# Shaping a nanobody against a STAS/SEC14 domain protein

The target is a STAS/SEC14 domain-containing protein from Flavobacteriaceae, and the binder is a 119-residue nanobody.

Target sequence: MEKVYSLNFGNLIFYENYVVSIVNEGVEFKKEENDVLLQIARKHFGNIPYGFISYRMYSYSVDPMVYKESSQEENIKAIAIVSSKEVNNLSFEIEKLFFSKELQHFEQLDEAVNWIKNILDSYRPKKAI

Starting nanobody: EVQLVESGGGVVQPGGSLRLSCAASGSISGALLMAWYRQAPGKQRELVALILTEEYPGSADSVKGRFTISRVNAKDTVYLQMNSLRPEDTALYYCYMYYKSSGRGTSYWGQGTLVTVSS

A model of the two together, with the target as the first chain:
């Protein structure tokens, strides 16, 4: 069952092994906001490897240093950013510099979810044939 | 230019069910998010459920397991199936759509449909 956490800076929607974040218009997303997000995700996923999808439907600012913090989360295996074509490619390249794991941009949510699932498959035990 | 029209509200006993519908006057297939909000008298408007495409729904903790949002792009319609209704679910329910084109987002709100849960 999909669950929404409504926070003062946005909404988090939790699925089986990924979370979708929708940050409110005009928010400054910094360490304090990221700490709350990570705390909820740790409680929800425990030790399960998971992906994070930033669904950027509103305009807000992100302190790139939060990606360096998120890189230290053992169970976050990838971050996908979903946004319209208007997003500046240079901005995404800067964010990639701060996140040491897989970070990718998509225009469609389905693309991001599929990419996340593919990465997470590499962390699942596979049976020998 | 896009109008959202809710229907399906009414009076129901505790434990009952209702299905709300939100018909759009234009295509919803490009909408980034569609949602149901509610506002009880004297309360602030709150999110009830959201859906990002036809396949990515989510509901608020207060209604989890009881309410289900669905989105049928081919019909330009969003639904809210409300089961196991409680008196605290009494509110005016609003349909919401967020559409973004050329970097500019527009929020569309319906007029609301009243749901009353009383014994």
């Amino acid at each position: 069952m999909e669950k929404v956490y409504s926070l003062n800076f946005g909404n988090l929607i939790f699925y089986e092994n990924y979370v979708v974040s929708i940050v409110n218009e005009g928010v400054e997303f910094k360490k304090e906001e990221n700490d709350v997000l990570l705390q909820i995700a740790r409680k929800h996923f425990g030790n399960i490897p998971y992906g994070f999808i930033s669904y950027r439907m509103y305009s807000y600012s992100v302190d790139p240093m939060v990606y360096k913090e998120s890189s230290q989360e053992e169970n976050i295996k990838a971050i996908a950013i979903v946004s319209s074509k208007e997003v500046n490619n240079l901005s995404f390249e800067i964010e990639k510099l701060f996140f040491s794991k897989e970070l990718q941009h998509f225009e469609q949510l389905d693309e991001a979810v599929n990419w996340i699932k593919n990465i997470l498959d590499s962390y699942r035990p596979k049976k020998a044939i | 230019e896009v109008q959202l029209v809710e229907s399906g509200g009414g009076v129901v006993q505790p434990g009952g069910s209702l299905r709300l519908s939100c018909a759009a006057s234009g295509s919803i297939s490009g909408a980034l998010l569609m949602a149901w909000y509610r506002q009880a008298p004297g309360k602030q408007r709150e999110l009830v459920a959201l859906i990002l495409t036809e396949e990515y729904p989510g509901s608020a903790d207060s209604v989890k397991g009881r309410f289900t949002i669905s989105r049928v792009n081919a019909k330009d319609t969003v639904y809210l199936q409300m089961n196991s209704l409680r008196p605290e679910d009494t509110a005016l329910y609003y349909c919401y759509m967020y559409y973004k084109s050329s970097g500019r987002g527009t929020s569309y709100w319906g007029q609301g449909t009243l749901v009353t849960v009383s014994s």

The site spans the target's N-terminal segment, strand residues including Ile13, Val20, Ile22 and Tyr55, the loop bearing Met57 and Tyr58, and a helix bearing Leu109, Asp110 and Val113. Residues are numbered sequentially along each chain, not by an antibody scheme, and every replacement is in the nanobody. All structures and binding changes here are computed predictions, not experimental observations.

## 1. Glu55→Arg and Tyr98→Val

Glu55, in CDR2, sits near the like-charged target Asp110. Tyr98, in CDR3, lies against target Met57 and Tyr58 and hydrogen-bonds to the Met57 backbone.

The variant is predicted to perform better against the target than the starting design, and becomes the running best. Arg55 forms a salt bridge with Asp110. Val98 keeps the packing without the hydrogen bond, while the nanobody's Gly105 now pairs with the Met57 backbone. Turning repulsion into attraction is a plausible cause, though neither replacement is tested alone.

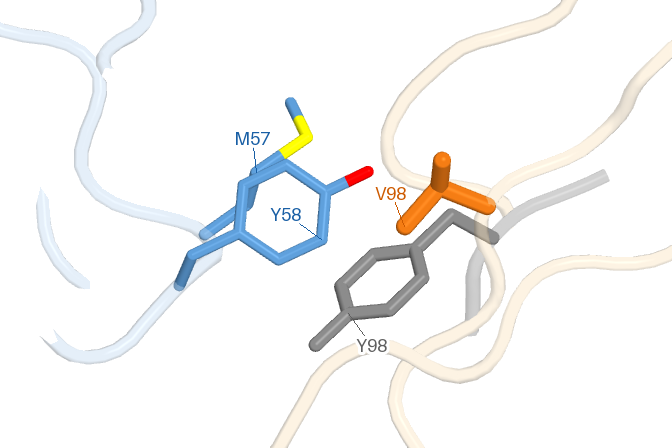
Tyr98→Val beside target Met57 and Tyr58, with the old side chain gray, the new one orange and target residues blue. The close-ups each come from a single predicted structure, whose polar contacts are dashed; the description keeps to bonds found in a majority of the models.

## 2. Leu33→Phe and Leu50→Tyr

Leu33, in CDR1, touches target Met57, and Leu50, in CDR2, rests on target Val4 and Ile13.

The pair appears inconsequential for predicted binding and is not kept. Phe33 additionally reaches target Ile22, and Tyr50 hydrogen-bonds to target Glu2, but the nanobody's Tyr56 and Pro57 lose their contacts with target Tyr15. The gains and losses may cancel.

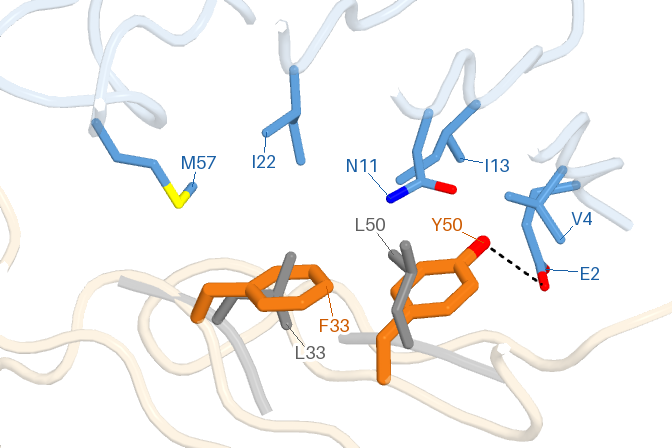
Leu50→Tyr and Leu33→Phe with target Glu2, Val4, Ile13, Ile22 and Met57.

## 3. Pro57→Gly and Ser59→Lys

Both CDR2 residues touch target Met1. The Pro57 backbone hydrogen-bonds to target Tyr15, and Ser59 pairs backbone to backbone with target Glu2 and Val4.

Judged against the running best, the variant's modelled hold is looser, so it is dropped. Those backbone bonds survive, but Gly57 leaves Met1 and the neighbouring Tyr56 loses its bond to Tyr15. Exchanging rigid proline for flexible glycine may unsettle the loop, although the lysine could also contribute.

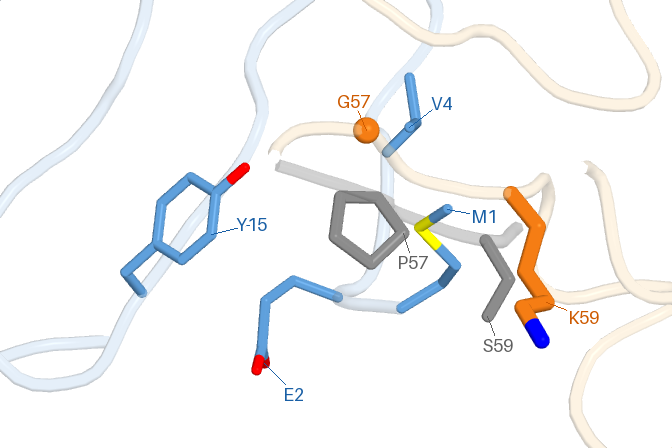
Ser59→Lys and Pro57→Gly with target Met1, Glu2, Val4 and Tyr15.

## 4. Leu32→Asp and Ser59→Phe

Leu32, in CDR1, touches target Met57 and bonds through its backbone to target Tyr55. Ser59 touches target Met1 and pairs with the backbone of target Glu2 and Val4.

Engineered into the running best, these replacements are predicted to tighten binding greatly, and both are carried forward. Asp32 hydrogen-bonds to Tyr55 and lies against both Tyr55 and Met57. Phe59 keeps the backbone pairing but leaves Met1. Elsewhere in CDR2, Leu52, Thr53 and Pro57 gain contact with target Val20, Leu109 and Glu2, respectively.

A carboxylate is a good partner for a tyrosine hydroxyl, and phenylalanine favors an extended backbone. Either could help, and their shares cannot be separated.

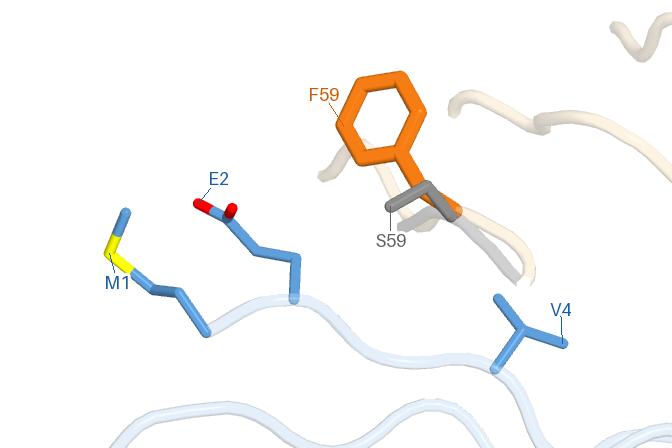
Ser59→Phe beside target Met1, Glu2 and Val4.

## 5. Pro57→Thr

Pro57 now rests against target Glu2 and keeps its backbone bond to target Tyr15.

In terms of predicted binding, this is a step backward from the running best, and proline stays. Thr57 adds a hydrogen bond to Glu2, but the nanobody's Tyr56 loses both its packing and its backbone bond with Tyr15. Glycine here also accompanied loss of that bond, suggesting that proline holds its neighbour in place.

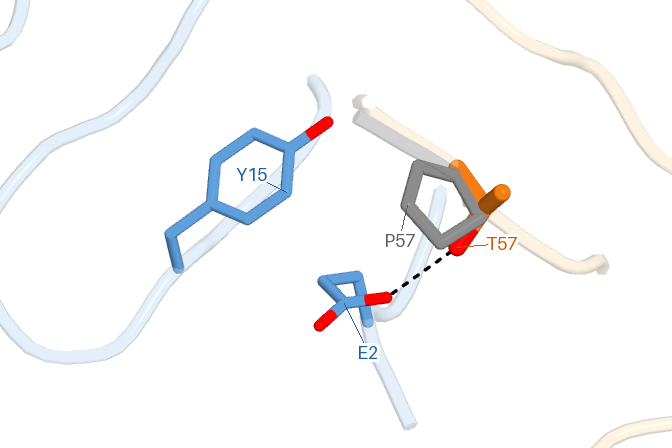
Pro57→Thr with target Glu2 and Tyr15.

## 6. Thr53→Gly

Thr53, in CDR2, leans on Leu109 of the target helix.

The variant is predicted to perform on par with the running best and is not adopted. Gly53 has no lasting contact with the target, so the threonine's contact probably contributes little.

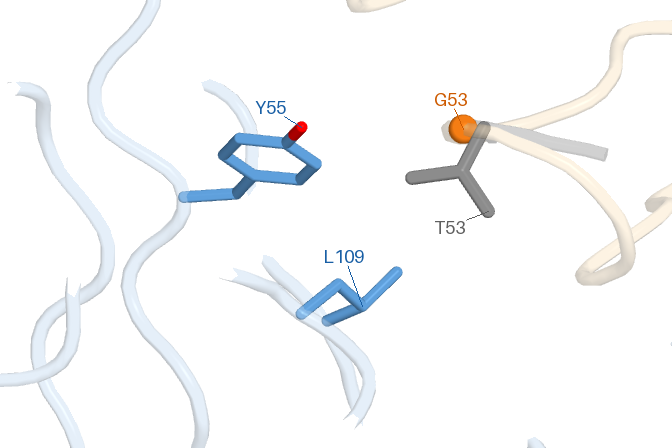
Thr53→Gly near target Tyr55 and Leu109.

## 7. Leu52→Val

Leu52, in CDR2, sits in a hydrophobic patch formed by target Val20, Ile22, Tyr55 and Leu109.

The replacement appears detrimental to predicted binding, and leucine is retained. Val52 still touches Tyr55 and Leu109 but no longer reaches Val20 or Ile22, and the nanobody's Thr53 comes off Leu109. The shorter side chain probably leaves the patch underfilled, which new contacts from CDR3's Lys100 do not make up for.

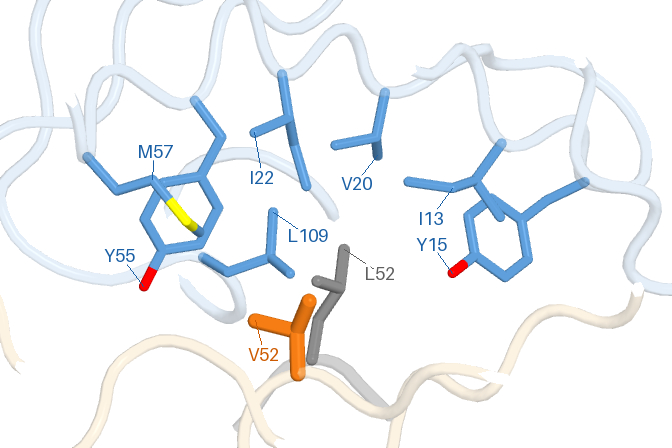
Leu52→Val among target Val20, Ile22, Tyr55 and Leu109.

## 8. Arg104→Lys and Gly105→Glu

In CDR3, Arg104 forms a salt bridge with target Glu25, and Gly105 pairs with the backbone of target Met57.

The variant's computed hold is looser than that of the running best, and it is discarded. Lys104 keeps the charge but finds no stable partner. Glu105 lies against target Met57 and Tyr58 without the backbone bond. Losing either polar link could explain the decline.

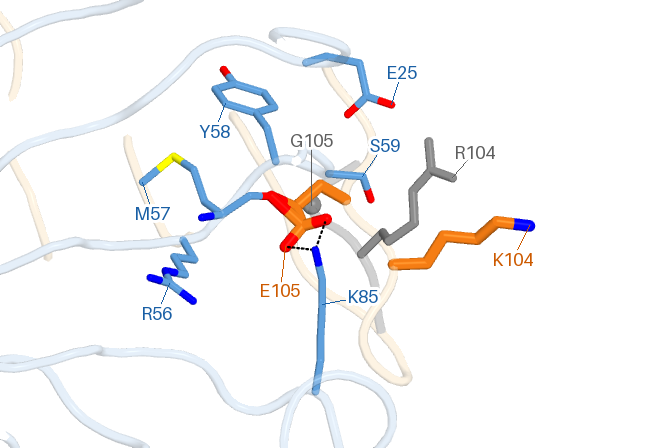
Gly105→Glu and Arg104→Lys with target Glu25, Met57 and Tyr58.

## 9. Asp32→Ile and Tyr56→His

Asp32 hydrogen-bonds to target Tyr55 and touches it and Met57. Tyr56, in CDR2, nestles among target Tyr15, Leu109, Asp110 and Val113, hydrogen-bonding to Asp110 and, through its backbone, to Tyr15.

Introduced into the running best, the pair is predicted to loosen binding greatly, and neither is kept. Ile32 reverts to the starting leucine's contacts. His56 touches only Leu109 and Val113. The smaller ring seems unable to span from Tyr15 to Asp110, but removing the aspartate may matter too.

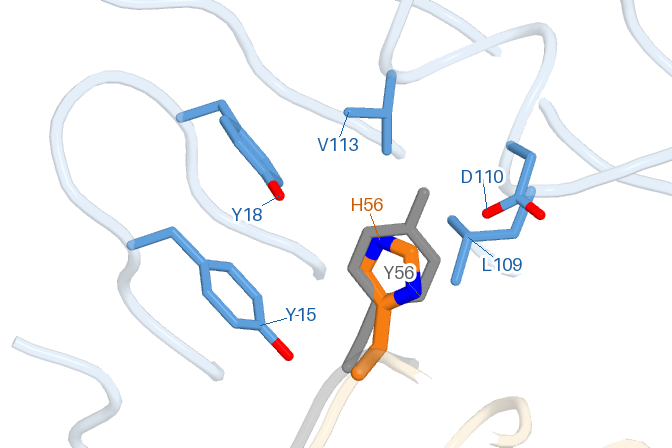
Tyr56→His among target Tyr15, Leu109, Asp110 and Val113.

## 10. Leu50→Tyr and Phe59→Met

Leu50 covers target Val4 and Ile13, while Phe59 pairs with the backbone of target Glu2 and Val4.

For predicted binding, this is a large step backward, so the running best stands. The nanobody shifts on the target. Tyr50 spreads onto target Lys3 and Tyr15 and bonds to the target's Phe14 backbone, while Met59 loses the pairing and only grazes Lys3. Across the interface, Asp32 parts from target Tyr55.

Tyr50 was tolerated in variant 2, so suspicion falls on Met59 or the combination. Serine and lysine both kept the pairing at 59, so it does not require an aromatic ring.

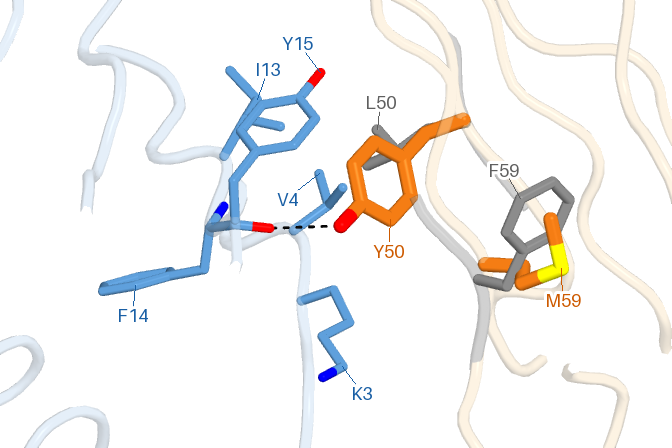
Leu50→Tyr and Phe59→Met with target Lys3, Val4, Ile13, Phe14 and Tyr15, the old binder laid onto the new pose.

## 11. Arg55→Lys and Tyr96→Phe

Arg55 makes the salt bridge to target Asp110, and Tyr96, in CDR3, hydrogen-bonds to target Tyr58.

The variant is expected to perform on par with the running best, which stays unchanged. Lys55 preserves the salt bridge, while Phe96, lacking a hydroxyl, merely brushes Tyr58. Either positive residue seems to serve at 55, and the hydrogen bond from 96 looks dispensable.

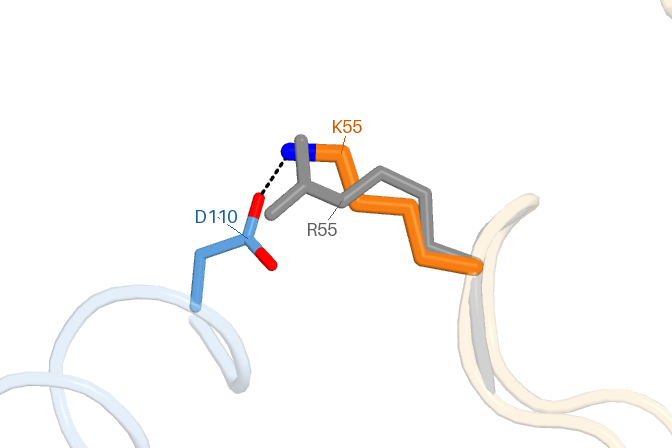
Arg55→Lys beside target Asp110.

## 12. Tyr96→Ile and Gly105→Asn

Tyr96 bonds to target Tyr58, and Gly105 to the backbone of target Met57.

The pair appears strongly detrimental to predicted binding and is set aside. Ile96 has no persistent target contact. Asn105 touches Tyr58 and still bonds to the Met57 backbone, but the backbone-to-backbone pairing is gone. In CDR2, Leu52 and Thr53 lose target Val20 and Leu109, respectively.

As with Glu105, a side chain here may obstruct the close approach that glycine allows. Losing the ring at 96 could also be costly.

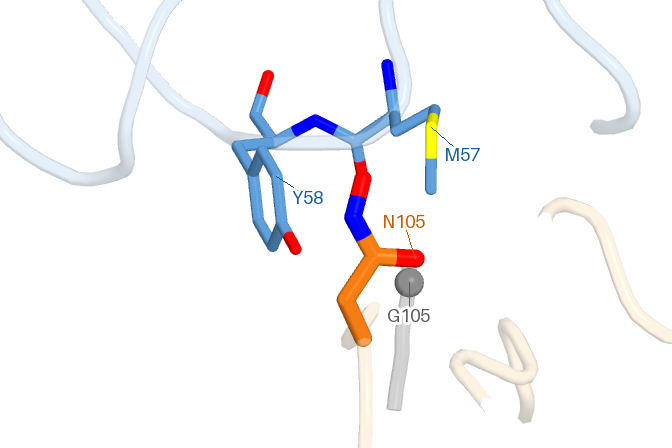
Gly105→Asn with target Met57 and Tyr58.

## 13. Asp32→Glu and Pro57→Thr

Asp32 engages target Tyr55 and Met57, and Pro57 contacts target Glu2 and Tyr15.

Compared with the running best, the predicted hold is looser, and the variant is dropped. Glu32 keeps the hydrogen bond to Tyr55 but no longer lies against it. Thr57 repeats the pattern of variant 5, bonding to Glu2 while Tyr56 leaves Tyr15. The threonine alone could account for the outcome, so this says little about glutamate.

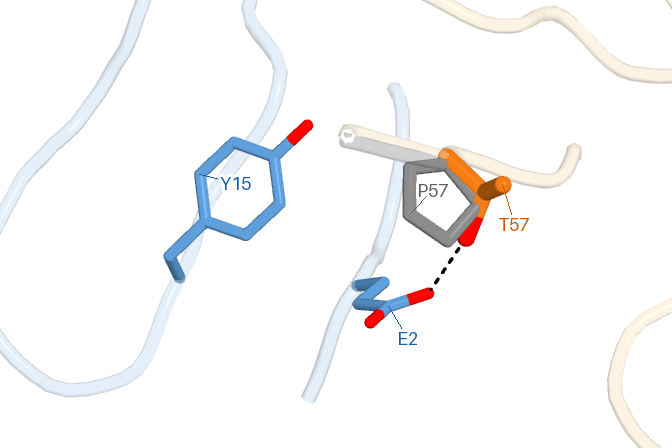
Pro57→Thr beside target Glu2 and Tyr15.

## 14. Asp32→Ile and Tyr56→Leu

Asp32 hydrogen-bonds to target Tyr55, while Tyr56 bridges target Tyr15 and the helix around Asp110.

Built into the running best, these replacements loosen modelled binding greatly and are not kept. Ile32 touches target Tyr55 and Met57 without a hydrogen bond. Leu56 keeps target Tyr15 and Leu109 but loses Asp110 and Val113, and the Arg55 salt bridge also disappears. Tyrosine's reach and hydroxyl may anchor this part of CDR2, but because variant 9 also carries Ile32, the two positions remain confounded.

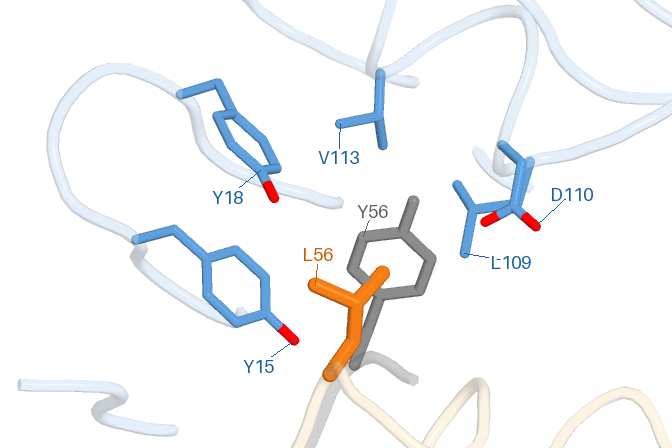
Tyr56→Leu among target Tyr15, Leu109, Asp110 and Val113.

## 15. Lys100→Arg

Lys100, in CDR3, makes only glancing contact with target Tyr55, Glu107 and Gln108.

In terms of predicted binding, this is an improvement, and the variant becomes the running best. Arg100 lies along target Tyr55, Arg56 and Met57 and hydrogen-bonds to the Glu107 backbone. The nanobody's Thr53 also gains contact with Tyr55. With charge unchanged, the benefit probably comes from arginine's longer reach and flat, hydrogen-bonding guanidinium group.

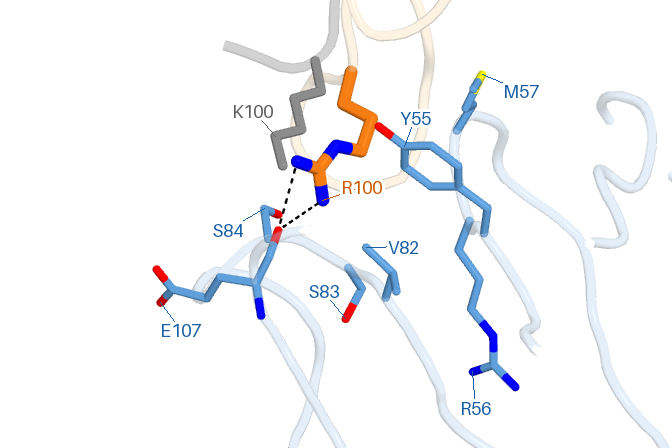
Lys100→Arg with target Tyr55, Arg56, Met57 and Glu107.

## 16. Leu33→Met

Leu33 rests against target Met57.

The variant is predicted to perform on par with the running best, so leucine stays. Met33 makes the same contact. Together with Phe33 in variant 2, this suggests that the position accepts various hydrophobic side chains.

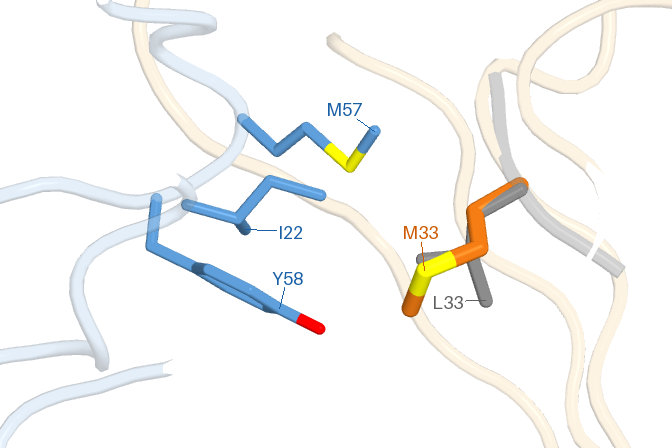
Leu33→Met near target Ile22, Met57 and Tyr58.

## What this target wants

The best design overall is variant 15, carrying Leu32→Asp, Glu55→Arg, Ser59→Phe, Tyr98→Val and Lys100→Arg. It is predicted to bind far better than the starting nanobody, and its interface is modelled with confidence.

Final nanobody: EVQLVESGGGVVQPGGSLRLSCAASGSISGADLMAWYRQAPGKQRELVALILTERYPGFADSVKGRFTISRVNAKDTVYLQMNSLRPEDTALYYCYMVYRSSGRGTSYWGQGTLVTVSS

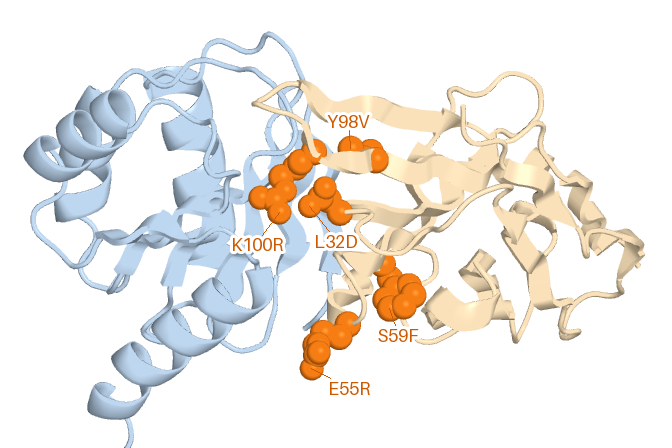
The final complex, with the target pale blue, the nanobody pale orange and side chains that differ from the start as orange spheres.

In CDR2, the predictions favor a leucine at 52 to fill the target's hydrophobic patch, a positive residue at 55 facing target Asp110, and Tyr56 spanning target Tyr15 and the helix, supported by Pro57. They also favor backbone pairing between position 59 and the target's N-terminal segment, with phenylalanine there in the best design.

Around target Tyr55, Met57 and Tyr58, they favor Asp32 as a hydrogen-bond acceptor, arginine at 100, an aromatic ring at 96 and glycine at 105, with Arg104 reaching target Glu25. Of these, only Arg100 is tested alone. Positions 33 and 53 appear tolerant.

The predictions argue against a negative charge facing target Asp110, shorter side chains at 52 or 56, replacing Pro57, and adding bulk at 105. They also discourage new contacts that come at the cost of the nanobody's existing backbone hydrogen bonds to the target.